# Tuning a nanobody against a bacterial FeoA-like protein

The target, a bacterial ferrous iron transporter FeoA-like domain-containing protein: MFGFFRKTKTKQCDRNSLFGAEINKAYTIKSIDDGDKEMVHFLNTLGCYAGESITVVSVLSDTFVISIKDARYSIDSDLAKTVLLN

The starting binder, a 126-residue nanobody: QVQLVESGGGLVQAGGSLRLSCAASGRTLSFLLMGWYRQAPGKQRELVAAILKDGSTNYGDFVKGRFTISRGNAKNTVYLQMNSLSVEDTAVYYCAASRAGPLDVSYLPEDMWMYWGQGTQVTVSS

Co-folded model of the target and the binder:
């Protein structure tokens, strides 16, 4: 991403969001932080809302494969950044 | 916000061809899913073609190899090449897109699509 900074403090641009989540680890969604009501509504229709469990299954380039309620979807990194985790 | 703009529609003789184009206005946005729907008067809107970022495609059964969906070199641009058109293809054609996608393009629930264009009329005369 710059490369890559991997883990240490160099990930300071990450809020605690799905973008920075560990692969194959289940998290609980805290909130969706997005000023665009249509984007929030869209995520809600996939089951992305506070209290629900979510897992990142894989990441390739800018594409995140996520699992919600045993269904899998792909989203881009910008959407992943809006899903905040506990 | 994001606005999808279709072009290339119009009047064409049966047996002819048209190429529809759709591009997103504004900034650089990455759509994982882009596609085309159509709606003829008195009919329900139906999938014509869909394409995922990985290049996989799905077509409505009525297409029968006559239409081809493709992504353009410019980001967030999609085309529909329509060959061997018949009167039954007369409809308003809508571009659609999403920043999310299914793992398998054969499963496309209606609420997967975040954005819809205004539509472009295609009229096939006999």

The site on the target included a strand running from Arg72 to Asp76, with Asp62, Thr63 and Val65 nearby. Helices supplied hydrophobic Met39, Phe42, Leu46 and Leu79, along with Thr45 and acidic Glu38 and Asp78.

All structures and binding outcomes here were computed, and none was checked by experiment. Numbering is sequential along each chain and follows no antibody scheme.

## Round 1: L32D, R99G, A100W

In the starting binder, CDR1's Leu32 lay against target Ser74, Ile75 and Asp76. In CDR3, Arg99 touched target Met39 and Leu79 and formed a salt bridge with Asp76, while Ala100 met target Phe42. The way I see it, this trio was a large loss for predicted binding. No reliable pose emerged, so contacts could not explain the result.

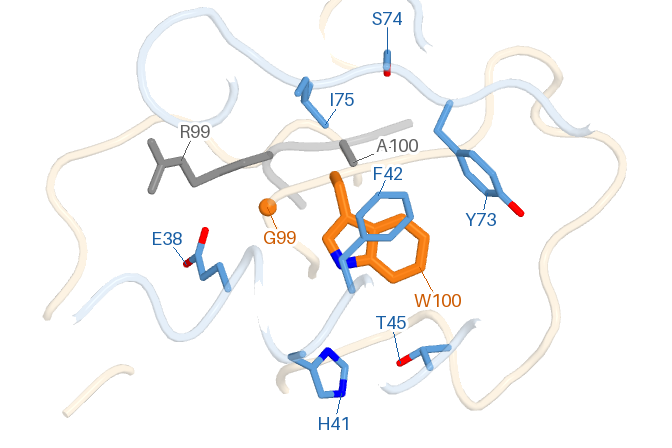
A100W and R99G near target Phe42, Tyr73 and Ile75, with old side chains gray, new ones orange and target residues blue. Dashes in these pictures mark polar contacts in a single prediction; some don't hold up in repeat predictions, and the text doesn't count them.

## Round 2: L103V

Leu103 in CDR3 rested on target Val65 and Arg72. Within the binder, the L103V change increased predicted affinity, making this the template. Valine kept both partners and added target Tyr73, while binder Pro102 gained a backbone hydrogen bond to target Ser74. The shorter side chain may have let the loop settle closer to the strand.

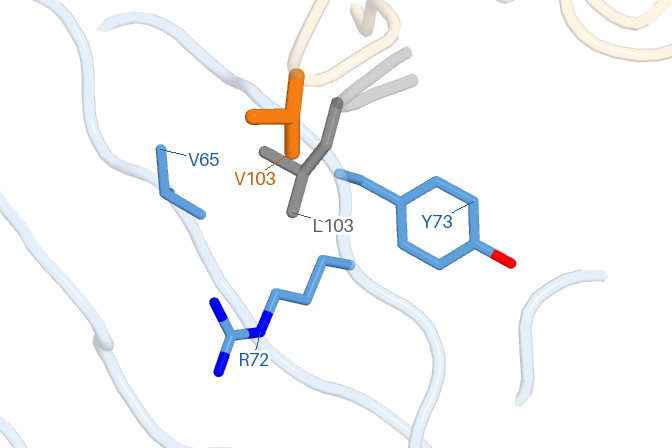
L103V beside target Val65, Arg72 and Tyr73.

## Round 3: R27N

Arg27 in CDR1 only grazed target Asp36. So here's the deal with R27N: it was predicted to bind better, and it was carried forward. Asn27 had no lasting contact, but binder Leu29 gained packing on target Asp76 and Asp78, and binder Leu32 on Asp76. Salt bridges to target Asp34 and Asp62 disappeared, as did a hydrogen bond to Ser74. I suspect the benefit came indirectly, through a shift in CDR1.

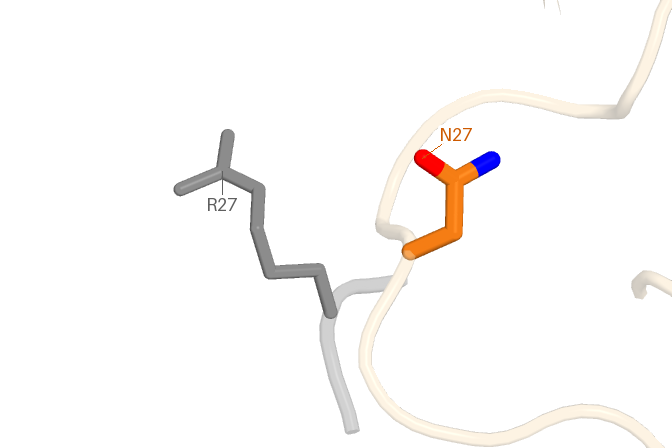
R27N with the old binder laid onto the new pose and no target residue close enough to draw.

## Round 4: L32W, R99H, G101T

Binder Leu32 covered target Thr63 and Ser74 through Asp76. Binder Arg99 paired with target Asp76 and Asp78 and shared a backbone hydrogen bond with Asp76, as binder Gly101 did with target Ser74. In the model, this variant engaged the target far less strongly than the template did. Thr101 kept its backbone bond, but Trp32 lost target Asp76 and His99 touched only target Met39. Losing the salt bridges plausibly hurt, although no substitution was isolated.

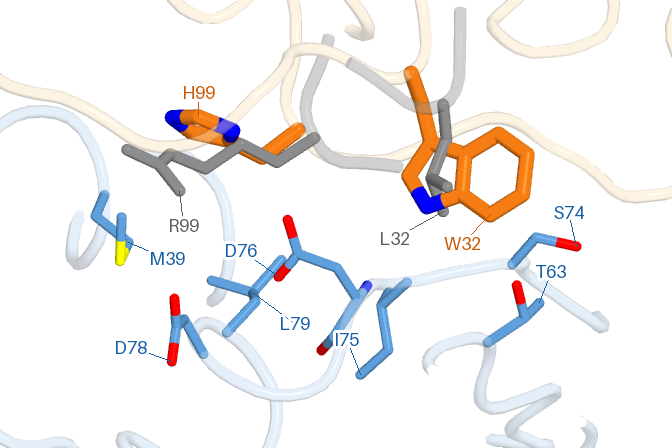
R99H and L32W among target Met39, Ser74, Asp76 and Asp78.

## Round 5: M112F

Met112 in CDR3 leaned on target Tyr73. As I read the prediction, M112F was a large loss for binding. The ring added target Phe42, but binder Leu29 left target Asp76 and Asp78, and binder Arg99 lost its backbone bond. A rigid ring here may have pushed the binder off those acidic residues.

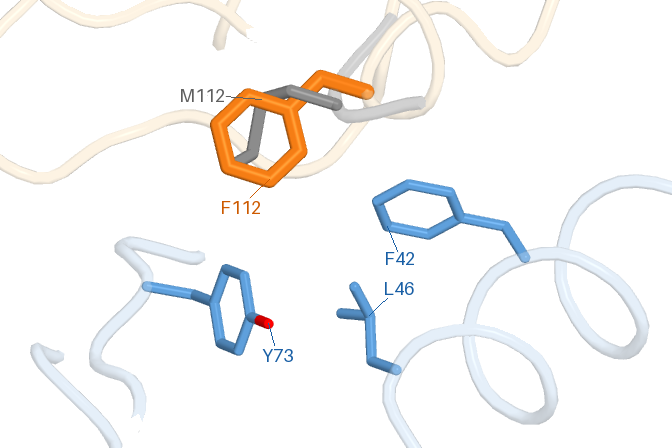
M112F beside target Phe42, Leu46 and Tyr73.

## Round 6: G101L, P102V, Y115D

Binder Gly101 bonded to the backbone of target Ser74, which binder Pro102 just brushed, and binder Tyr115 skimmed target Glu38. Together, these substitutions sharply decreased the binder's computed affinity. There was no trustworthy pose to inspect, so a distorted CDR3 is only a guess.

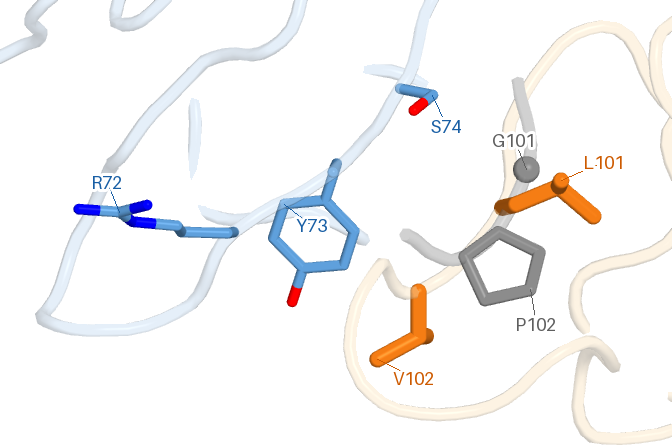
G101L and P102V near target Arg72, Tyr73 and Ser74.

## Round 7: T28S

Thr28 in CDR1 made glancing contact with target Asp78. Here's the deal with T28S: it was predicted to bind much worse. Ser28 had no stable partner. Binder Lys53 gained a salt bridge to target Asp62, but target Asp76 lost its packing with binder Leu29 and Leu32 and its backbone bond with binder Arg99. Threonine's branched side chain may have helped hold CDR1 in shape.

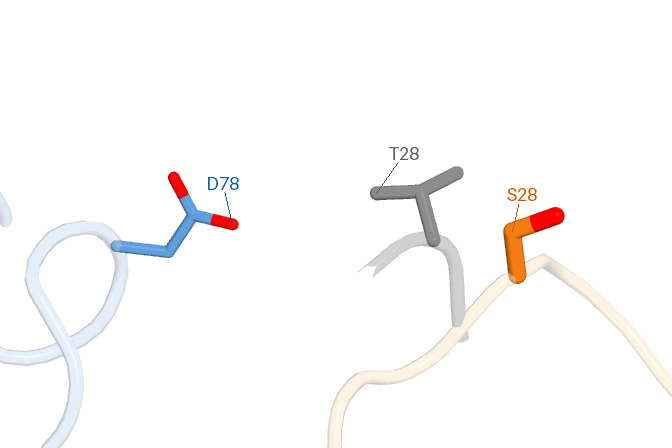
T28S near target Asp78.

## Round 8: M112W

The template's Met112 still sat against target Tyr73. The modelled M112W variant engaged the target far less strongly than the template did. Tryptophan reached target Phe42 and Leu46 as well, while binder Leu29 lost target Asp76. As with phenylalanine, extra local packing seemed to come at the expense of fit elsewhere.

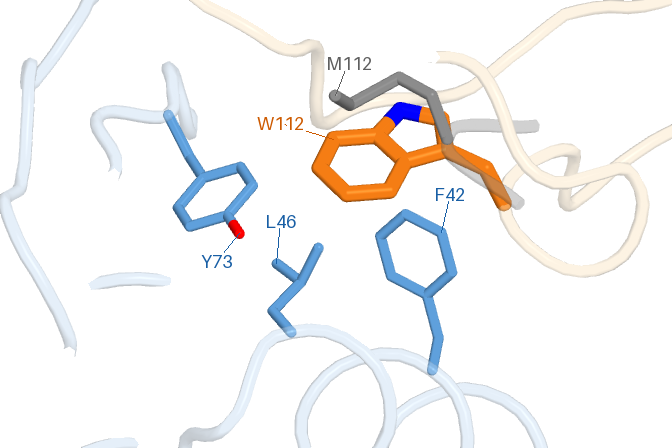
M112W beside target Phe42, Leu46 and Tyr73.

## Round 9: G101P

Binder Gly101 held target Ser74 through a hydrogen bond between backbones. To my eye, G101P was a large loss for predicted binding. That bond survived, proline packed against Ser74, and binder Val103 gained a backbone bond to target Arg72. However, target Asp76 lost binder Leu29, Leu32 and the backbone bond from Arg99. Proline's restricted geometry probably changed how the loop lay along the strand.

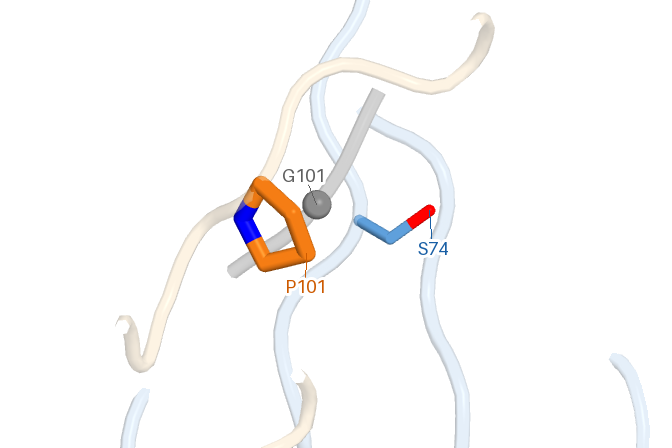
G101P beside target Ser74.

## Round 10: L29S, R99N, M114L

Binder Leu29 and Arg99 both engaged target Asp76 and Asp78, while binder Met114 covered target Met39 and Phe42. The combined change decreased the binder's expected affinity. Ser29 hydrogen-bonded to target Asp78, Asn99 did so to target Asp76, and Leu114 added target Glu38. Neutral hydrogen bonds may have been a poor trade for salt bridges, though the substitutions cannot be separated.

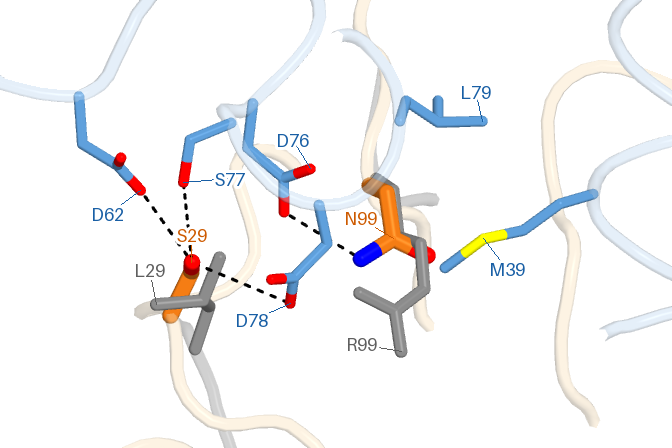
R99N and L29S near target Met39, Asp76, Asp78 and Leu79.

## Round 11: G101S

Binder Gly101 offered target Ser74 only its backbone bond. So here's the deal with G101S: it bound better in the prediction and became the template. Serine made the same bond and nothing new, so the contacts did not explain the gain. A small side chain might have steadied the loop without constraining it as proline would.

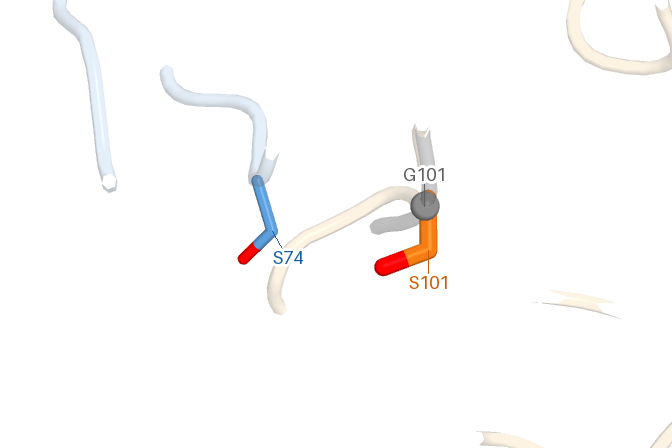
G101S beside target Ser74.

## Round 12: R99K, Y107L, D111W

In CDR3, Arg99 bridged target Asp76 and Asp78, Tyr107 had no regular partner, and Asp111 hardly reached target Phe42 and Thr45. This variant was predicted to engage the target more strongly than the template did, and all three substitutions were kept.

Lys99 preserved the salt bridges and backbone bond and added packing on target Asp78. Trp111 settled on target Thr45, Leu46 and Tyr73, while Leu107 stayed free. Binder Tyr115 picked up target Glu38, and binder Leu29 lost its aspartate contacts. Closer packing may have helped, but no one substitution can take the credit.

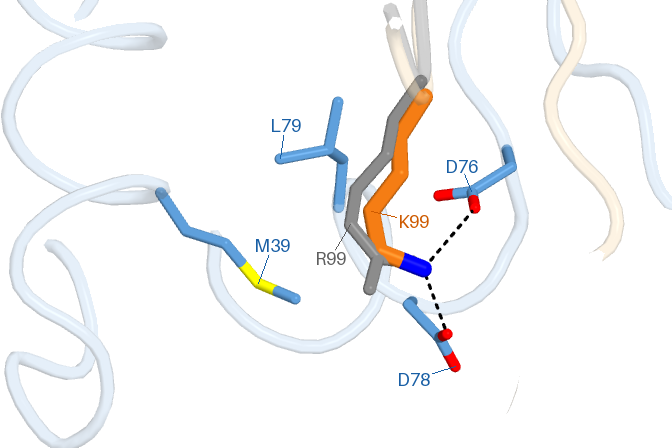
R99K among target Met39, Asp76, Asp78 and Leu79.

## Round 13: T28R, L32F, V103L

Binder Thr28 brushed target Asp78, Leu32 lay along target Ser74 through Asp76, and Val103 met target Arg72 and Tyr73. The way I see it, this set was a loss for modelled binding. Arg28 reached target Met39, Phe32 added target Thr63, and Leu103 traded target Tyr73 for Val65. Undoing round 2 could have contributed, as could either CDR1 substitution.

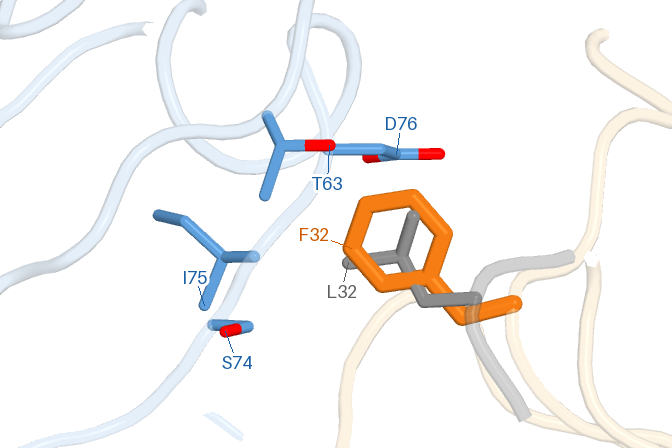
L32F beside target Thr63, Ser74, Ile75 and Asp76.

## Round 14: L32F

This time binder Leu32, resting on target Ser74, Ile75 and Asp76, was replaced alone. The L32F change decreased predicted affinity. The ring gained target Thr63 but left Asp76, and binder Lys99 lost its packing and backbone bond with target Asp76 and its salt bridge to Asp78. The extra bulk apparently disturbed the lysine's hold.

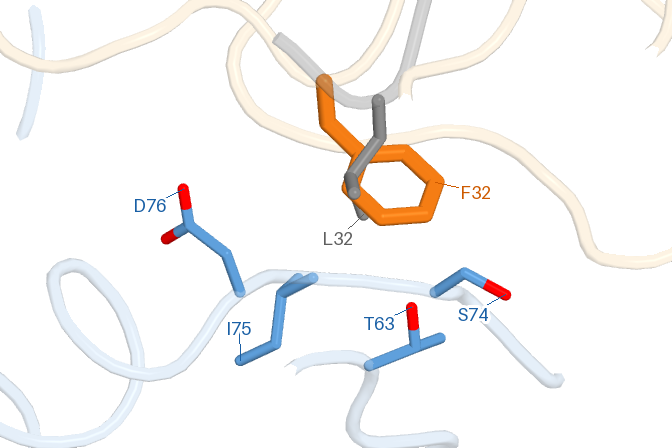
L32F alone, with target Thr63, Ser74, Ile75 and Asp76.

## Round 15: K99R, S101V, M112L

Binder Lys99 paired with target Asp76 and Asp78, Ser101 bonded to target Ser74, and Met112 touched target Phe42 and Tyr73. The deal with this variant was that it was expected to bind worse. Val101 kept the backbone bond, but Arg99 missed target Met39 and Asp78, and Leu112 made only faint contact. Thinner packing on the helices is one possible cause, with the blame unresolved among the three.

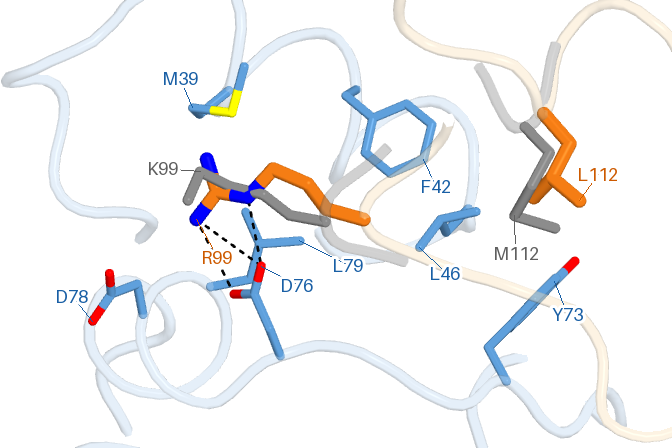
K99R and M112L near target Met39, Phe42, Tyr73, Asp76 and Asp78.

## Round 16: A100Y

Binder Ala100 was tucked against target Phe42 and Ile75. By computation, the A100Y variant engaged the target far less strongly than the template did. Tyrosine added target Met39 and Leu79 and hydrogen-bonded to the Met39 backbone, while binder Lys99 lost Met39 and its backbone bond to target Asp76. The ring likely competed with the lysine for space.

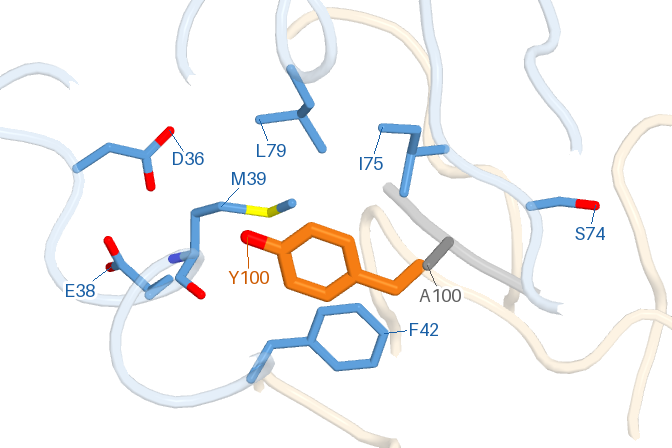
A100Y among target Met39, Phe42, Ile75 and Leu79.

## Round 17: L32Y

The template's Leu32 spanned target Ser74 through Asp76. As I see it, L32Y was a loss for predicted binding. Tyrosine hydrogen-bonded to target Thr63, and binder Lys53 gained salt bridges to target Asp62 and Asp76, but binder Lys99 lost its hold on Asp76. This echoed phenylalanine, suggesting that an aromatic ring here unsettled position 99.

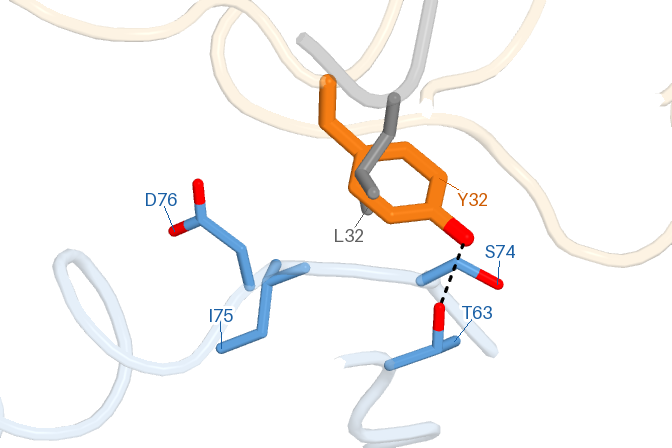
L32Y beside target Thr63, Ser74, Ile75 and Asp76.

## Round 18: W111T

Binder Trp111 lay across target Thr45, Leu46 and Tyr73. The W111T change left computed affinity about where it was, and the template kept tryptophan. Threonine only grazed target Phe42 and Thr45, which suggests that the ring's packing added little and was not the main source of round 12's gain.

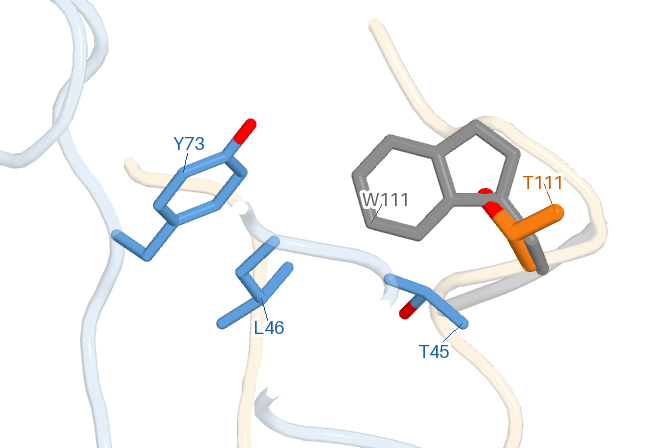
W111T near target Thr45, Leu46 and Tyr73.

## Round 19: K53T

Lys53 in CDR2 had marginal contact with target Asp62 and Thr63. So here's the deal with K53T: it was predicted to bind about the same, and lysine stayed. Thr53 made no persistent contact, as would fit a position at the rim of the interface.

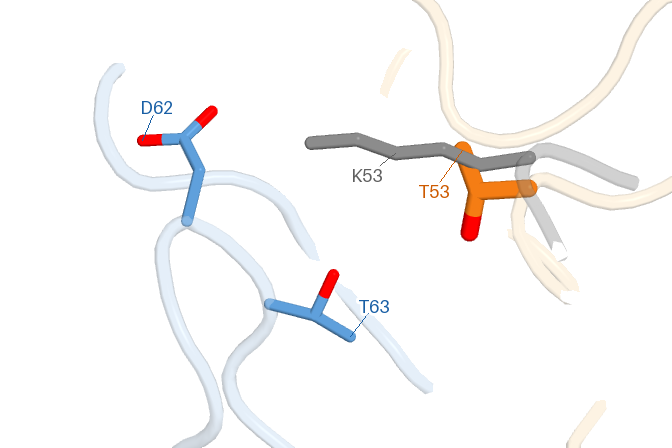
K53T near target Asp62 and Thr63.

## The final design and what the predictions favor

The best design came from round 12 and carried R27N, R99K, G101S, L103V, Y107L and D111W. It was predicted to bind far better than the starting nanobody, with a confidently modelled interface.

Its sequence: QVQLVESGGGLVQAGGSLRLSCAASGNTLSFLLMGWYRQAPGKQRELVAAILKDGSTNYGDFVKGRFTISRGNAKNTVYLQMNSLSVEDTAVYYCAASKASPVDVSLLPEWMWMYWGQGTQVTVSS

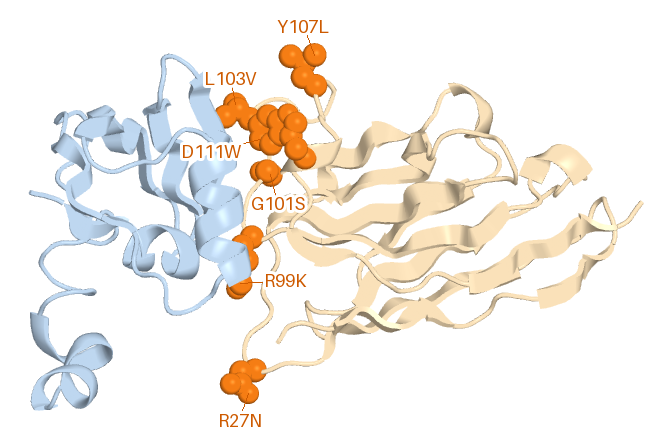
The whole final complex, with the target pale blue, the binder pale orange and side chains that differ from the start as orange spheres.

The predictions favor a long, positive side chain at binder position 99, pairing with target Asp76 and Asp78 while its backbone bonds to Asp76. Along the target strand, they favor binder Leu32 over Ser74 to Asp76, a small Ser101 bonded to the target's backbone, and a compact Val103 against target Arg72 and Tyr73. Around target Phe42, the preferred binder kept a small Ala100 and flexible Met112 and Met114. In CDR1, Asn27 and Thr28 seemed to help indirectly, while binder positions 53 and 111 both tolerated threonine.

The things to avoid in the binder, by these predictions, are aromatic rings at 32, 100 and 112, proline at 101 and serine at 28. Removing the charge at 99 also looked risky, though it was only tried alongside other substitutions. Above all, the models disfavor bulk that gains a local contact while loosening the hold on target Asp76.